Biochemist: The target is a bacterial VOC family protein. Which site does our 82-residue minibinder cover?

Target: MSLGTRRDDAVARRFEMNGHVSWFEVLGSDADRLVAFYAELFGWKLVRMPDMEYHTTAPDWTGVPGGVGKAPEGPGWTTFYVNVDDVEAAIARATAQGGKVMMPKTDLPGGTTIAVVADPEGHPIGLAHSAK

Starting binder: SNYSGIFRLVRVEFADGSIAYIFISVDRDGNTITIYIVIEDKDGNVTKYEIEKTLKPDQKYVEVKLKDGENEIIIRMFRRRQ

Backbone model:
Amino acid sequence: MSLGTRRDDAVARRFEMNGHVSWFEVLGSDADRLVAFYAELFGWKLVRMPDMEYHTTAPDWTGVPGGVGKAPEGPGWTTFYVNVDDVEAAIARATAQGGKVMMPKTDLPGGTTIAVVADPEGHPIGLAHSAK
Amino acid sequence: SNYSGIFRLVRVEFADGSIAYIFISVDRDGNTITIYIVIEDKDGNVTKYEIEKTLKPDQKYVEVKLKDGENEIIIRMFRRRQ
Repeated sequence: MSLGTRRDDAVARRFEMNGHVSWFEVLGSDADRLVAFYAELFGWKLVRMPDMEYHTTAPDWTGVPGGVGKAPEGPGWTTFYVNVDDVEAAIARATAQGGKVMMPKTDLPGGTTIAVVADPEGHPIGLAHSAK
Repeated sequence: SNYSGIFRLVRVEFADGSIAYIFISVDRDGNTITIYIVIEDKDGNVTKYEIEKTLKPDQKYVEVKLKDGENEIIIRMFRRRQ
């Protein structure tokens, strides 16, 4: 029977993460030094990616996962990616509020789409959506 | 330049047990994407790719398509909306 309740919608796999931070990122000039710093300060267990100056949170990580790596140029930054329902719509809302696009909408393997916007003060903020 | 790119690591696991690690850098104007791909197969062999593409004035997007054996990686960066 159609009960007109939203309970069935909540159980359906249409549940999408919205507004939640899904990845943190710390980039600097000396990845090994940063990894050692966070290991000592917080006990982070980071795993180096093959042939990359980038380390990720280990498989037993229980919080928001992320990476610590070398910026391709310059001093780097600290940022994060937020899951959104629609990357293109999020970009439009960001630019309407004084943000700017830094990385355009980019489709990745596995049905993931990303972008990066600058907030009104120039901070890079990642946007991500996964089709699954 | 002060901003050579924006990048995020993306991890893709293929059915054959290979894993691709994808690192992305985009120039300040949002027109040139550089993609660094490292693929590690189930035996630990590592293959690296570096691919650069630039949007032309009349293109809506650029596409990078890479085949490594039977594995395929497709990345599309769209033109920045005004």

Structural biologist: A surface made mostly of strands and loops. The structures and binding effects are all computed, not measured, and may be mistaken. Each mutant is compared with the baseline, the best design so far.

Biochemist: Take Ile75 to Leu, on a binder strand against target Leu108. Weaker or stronger?

Structural biologist: Predicted weaker. Leucine keeps that contact and adds target Thr106, so contacts alone don't explain it. Isoleucine's branching may suit the strand better.

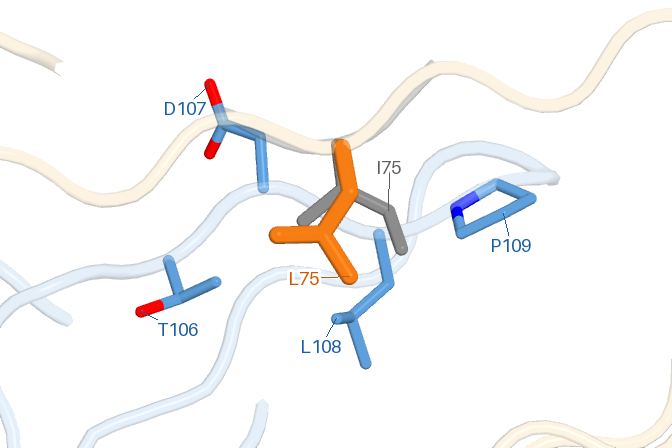
Ile75 to Leu near target Thr106 and Leu108, with the old side chain gray, the new orange and target residues blue. Only one of the repeated predictions is pictured each time, with dashes for its possible hydrogen bonds; the text goes by what most predictions agree on, which may be fewer bonds.

Biochemist: Ile33 to Lys changes a strand residue that grazes target Thr106. How does it stack up?

Structural biologist: Behind the baseline, as modelled. Lysine only brushes target Pro104, and binder Ile24 loses target Leu108. The charge may disturb hydrophobic packing.

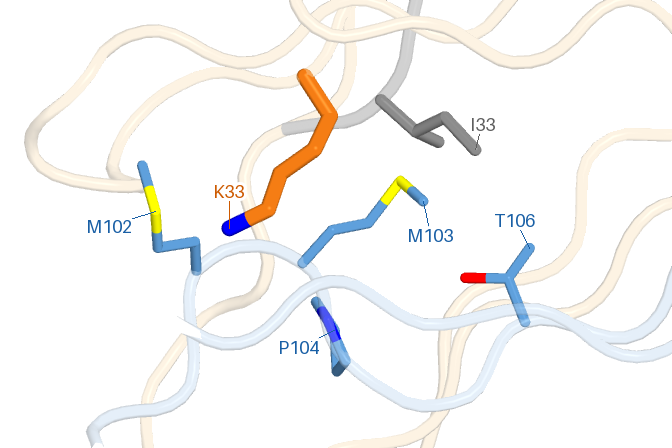
Ile33 to Lys near target Pro104 and Thr106.

Biochemist: Now Ile6 to Val, Met77 to Leu and Phe78 to Arg. Loop residue Ile6 meets target Trp77, Met103 and Val116; the other two line target Pro104 through Asp107. Does this at least match the baseline?

Structural biologist: No, it is predicted to fall far short. It has no reliable placement, and no single edit can be blamed.

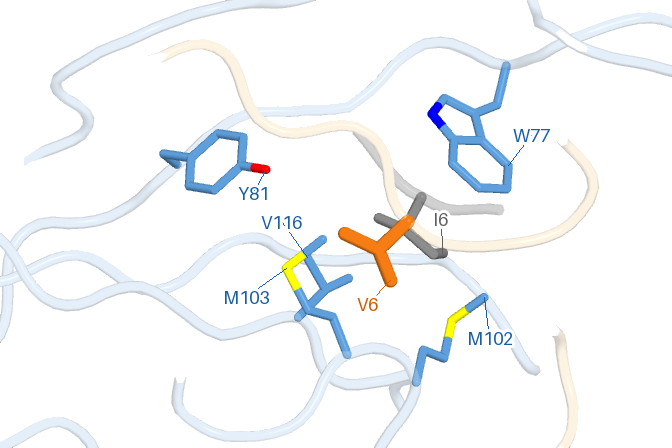
Ile6 to Val, overlaid on the baseline pose near target Trp77 and Met103.

Biochemist: Consider Ser25 to Ile, Ile75 to His and Arg81 to Asn. The originals respectively skim target Pro72, rest against Leu108 and form a salt bridge with Glu88. Is the target held more firmly?

Structural biologist: No, far less firmly in the prediction, with an uncertain pose. Losing hydrophobic contact and a charge pair could both contribute.

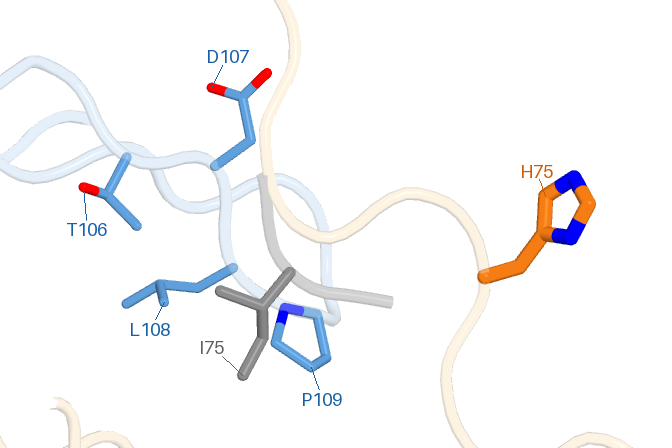
Ile75 to His, overlaid on the baseline pose near target Leu108.

Biochemist: Asp27 to Glu lengthens a loop residue just reaching target Met102. Gain, loss or no change?

Structural biologist: A large predicted loss, with no dependable pose. That faint contact doesn't explain it.

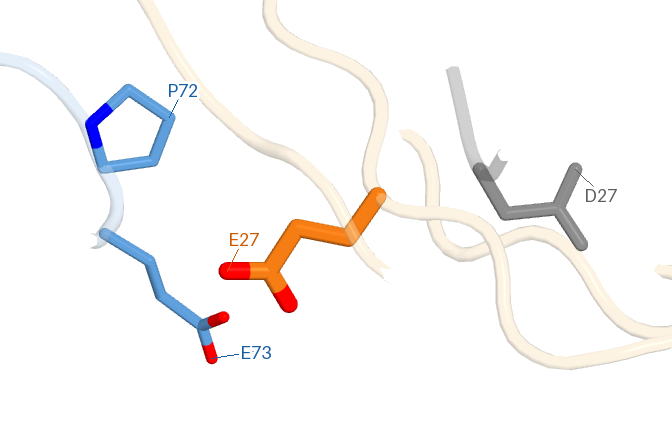
Asp27 to Glu, overlaid on the baseline pose near target Pro72 and Glu73.

Biochemist: Phe23 to Arg replaces a strand residue lying against target Met52 and Tyr54. Weaker or stronger?

Structural biologist: Predicted stronger, so this becomes the baseline. Arginine keeps both contacts and hydrogen-bonds to the backbone of target Lys70. Its hydrocarbon stem probably stands in for the ring, while its tip offers polar contact.

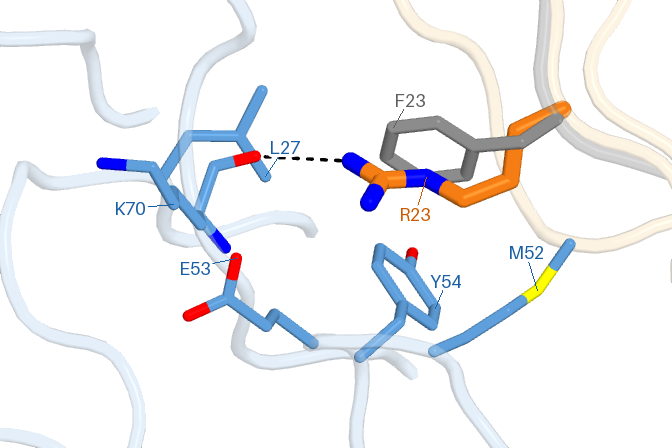
Phe23 to Arg near target Met52, Tyr54 and Lys70.

Biochemist: Take Ile22 to Phe, Lys48 to Asn and Arg76 to Asn. These strand positions meet target Pro109, Asp51 and the Asp107 backbone, respectively. How does the mutant compare?

Structural biologist: Far behind, by prediction. Its placement is unresolved, so the cause is unclear.

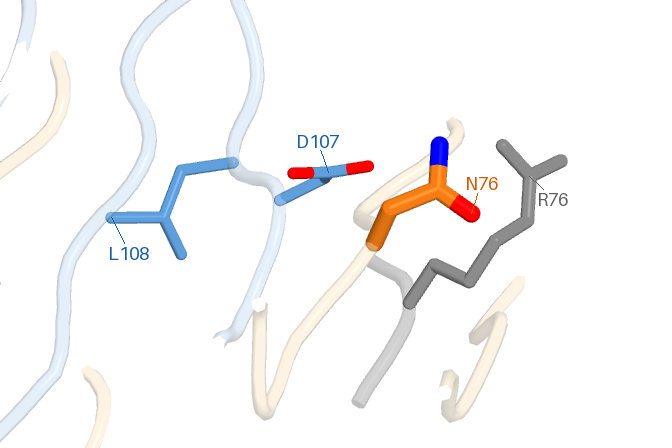
Arg76 to Asn, overlaid on the baseline pose near target Asp107.

Biochemist: Now Ser4 to Asp, Tyr21 to Lys and Arg76 to Val. Serine grazes target Pro72 and Trp77, tyrosine covers target Met49, Pro50 and Met52, and arginine pairs with the target's Asp107 backbone. Does this meet the baseline's standard?

Structural biologist: No, it is expected to fall far short, with no trustworthy pose. Lysine may suit that hydrophobic patch poorly, but its effect isn't isolated.

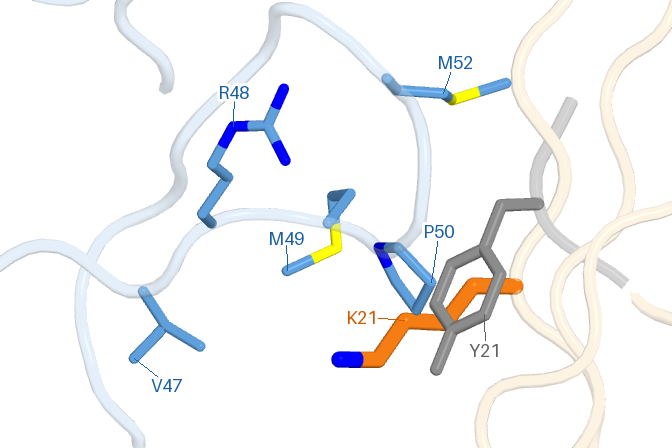
Tyr21 to Lys, overlaid on the baseline pose near target Met49, Pro50 and Met52.

Biochemist: Met77 to Ile alters a strand residue touching target Pro104. Is the hold firmer?

Structural biologist: No, less firm as modelled. Isoleucine adds target Thr106, and binder Ile73 settles against target Pro109, so the contacts leave the drop unexplained.

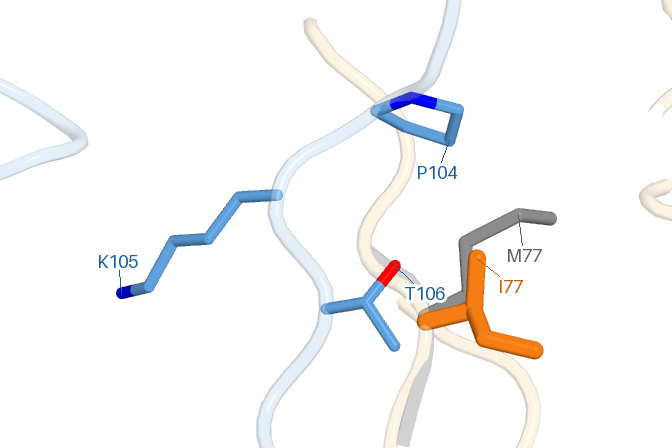
Met77 to Ile near target Pro104 and Thr106.

Biochemist: Pair Met77 to Ile with Ile73 to Tyr, on the same strand at the fringe of target Pro109. Gain, loss or no change?

Structural biologist: A large computed loss, although tyrosine leans on Pro109 and isoleucine again reaches target Thr106. This fares worse than Met77 to Ile alone, suggesting the bulky ring adds a cost.

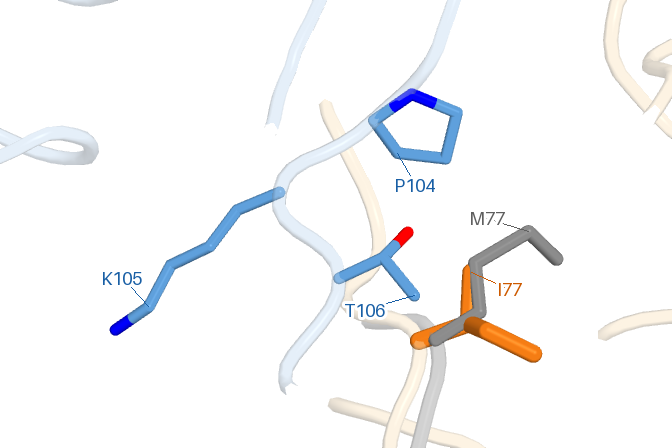
Met77 to Ile in the double mutant, near target Pro104, Lys105 and Thr106.

Biochemist: Consider Tyr3 to Asp, Arg23 to Met and Glu40 to Lys. Tyrosine contacts target Trp77 and Met102, arginine meets target Met52, Tyr54 and Lys70, and glutamate skims target Pro50. Weaker or stronger?

Structural biologist: Predicted weaker. Aspartate finds no lasting partner, methionine keeps the packing without the Lys70 hydrogen bond, and lysine stays peripheral. Losing the aromatic contact may matter, but the edits aren't separated.

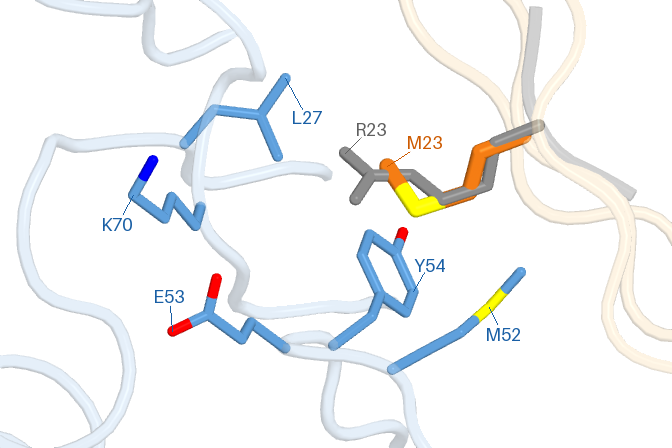
Arg23 to Met near target Met52, Tyr54 and Lys70.

Biochemist: Tyr36 to His changes a strand residue hardly reaching target Met52. Where does it stand against the baseline?

Structural biologist: Roughly level in the prediction, and it isn't kept. Histidine's contact is equally faint, probably leaving little at stake.

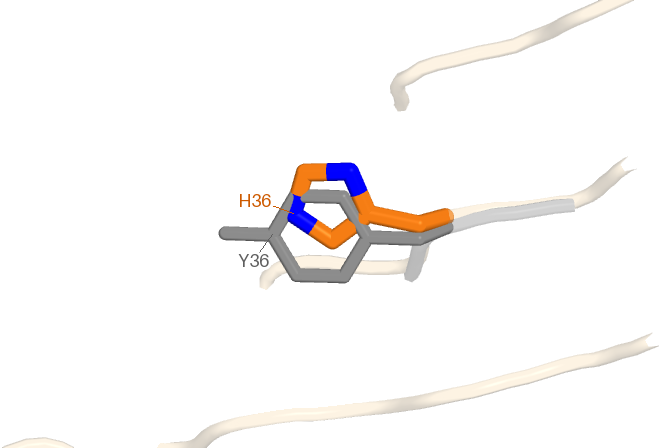
Tyr36 to His, with no target residue close enough to draw.

Biochemist: Val46 to Ala trims a strand residue grazing target Asp51. Is it at least as good?

Structural biologist: Yes, predicted binding about matches, though valine stays. Alanine also grazes Asp51, so the extra methyl groups seem to add little.

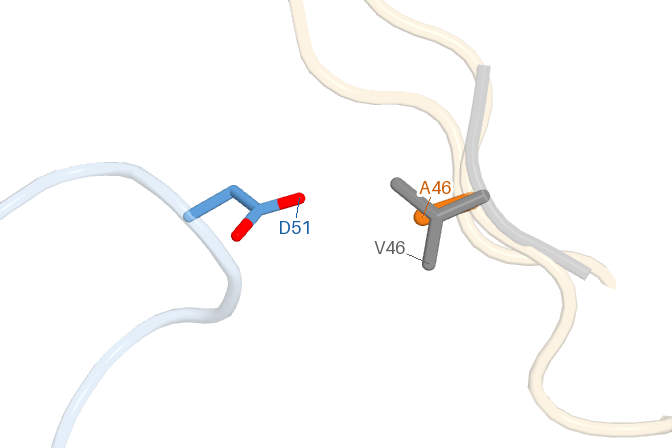
Val46 to Ala near target Asp51.

Biochemist: Now Ile6 to Ala, Ile74 to Phe and Phe78 to Tyr. Here Ile6 meets target Leu27, Pro72 and Tyr81, Ile74 skirts target Asp107 through Pro109, and Phe78 lies against target Lys105 and Asp107. Is the target held more firmly?

Structural biologist: Yes, more firmly as modelled, and all three enter the baseline. Alanine nestles against target Tyr54 and Pro72, while phenylalanine stays marginal. Tyrosine preserves backbone pairing with target Lys105 and adds a hydrogen bond to Asp107. Its hydroxyl may help, but credit belongs to the set.

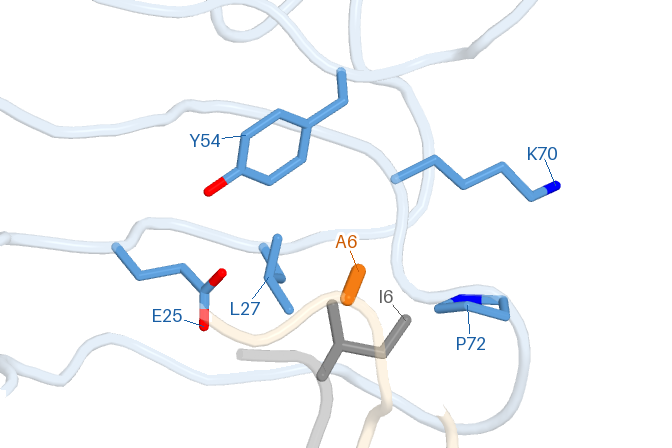
Ile6 to Ala near target Leu27, Tyr54 and Pro72.

Biochemist: Take Arg76 to Asn alone, where the backbone pairs with target Asp107. Gain, loss or no change?

Structural biologist: A predicted loss. The pairing survives, while binder Phe7 loses target Tyr81 amid other shifts. Arginine may favor the strand shape or complement the nearby aspartate's charge.

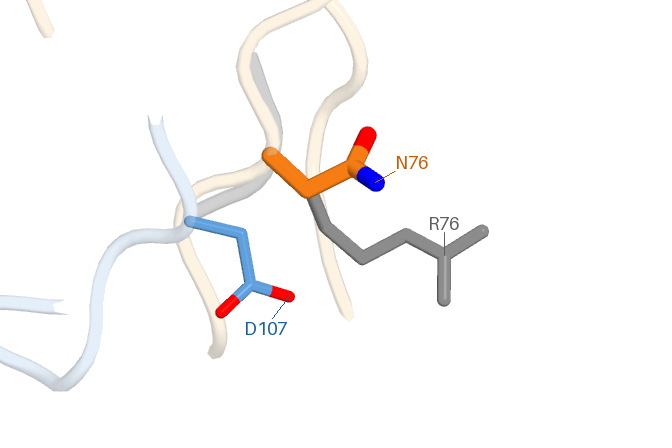
Arg76 to Asn near target Asp107.

Biochemist: Leu9 to Tyr enlarges a loop residue against target Met49 and Tyr54. Weaker or stronger?

Structural biologist: Neither, by prediction, so leucine stays. Tyrosine adds target Met52 and a hydrogen bond to the Lys70 backbone, but the pose shifts and other contacts with target Trp23, Tyr54 and Tyr81 lapse. The changes may cancel.

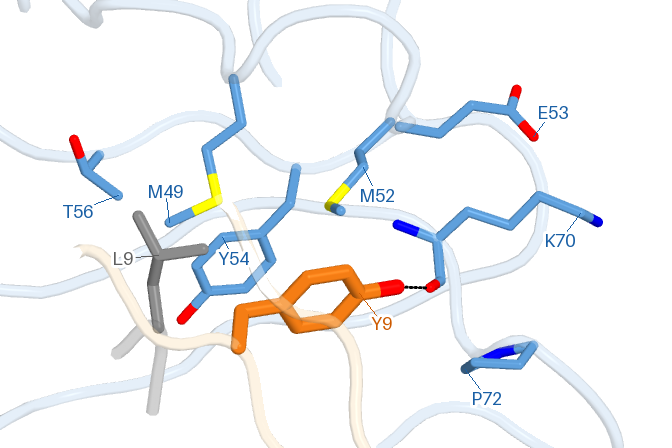
Leu9 to Tyr near target Met49, Tyr54 and Lys70.

Biochemist: Combine Arg23 to Met with Val46 to Thr. Arginine now contacts target Met52, Tyr54, Lys70 and Pro72, and valine rests on target Asp51. How does that stack up?

Structural biologist: Ahead in the prediction, and both are kept. Methionine gives up the Lys70 hydrogen bond but adds target Leu27, while threonine hydrogen-bonds to Asp51. Hydrophobic packing and a hydroxyl facing an acid could each help; neither is isolated.

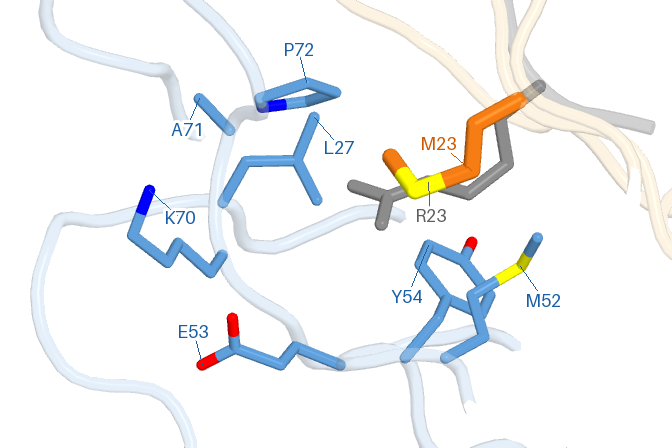
Arg23 to Met near target Leu27, Met52, Tyr54 and Pro72.

Biochemist: Which design is best overall?

Structural biologist: That one, predicted to bind far better than the start, with a confidently modelled interface. It carries Ile6 to Ala, Phe23 to Met, Val46 to Thr, Ile74 to Phe and Phe78 to Tyr.

Final binder: SNYSGAFRLVRVEFADGSIAYIMISVDRDGNTITIYIVIEDKDGNTTKYEIEKTLKPDQKYVEVKLKDGENEIFIRMYRRRQ

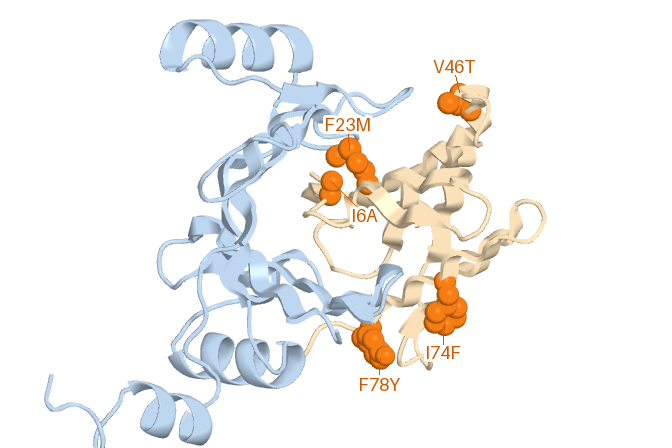
The final complex, with the target pale blue, the binder pale orange and changed side chains as orange spheres.

Biochemist: What does this target want from a binder?

Structural biologist: The predictions favor a binder strand pairing with the target backbone at Lys105 and Asp107. Along it, they prefer branched Ile75, long, charged Arg76 and flexible Met77, with aromatic Tyr78 offering a hydrogen bond. Just beyond, binder Arg81 forms a salt bridge with target Glu88.

They also favor hydrophobic cover for the patch around target Met52 and Tyr54, supplied by binder Tyr21 and a long, flexible side chain at position 23. Binder Tyr3 and Phe7 lay rings against target Trp77 and Tyr81, respectively. A small residue at binder position 6 and a hydroxyl at 46 fit too, though these, like Tyr78, improve predicted binding only as parts of combinations, their separate effects unknown.

The predictions argue against lysine at binder position 33, glutamate at 27 and probably a bulky ring at 73. They also discourage even conservative swaps at 75 and 77, where added contacts come with weaker predicted binding.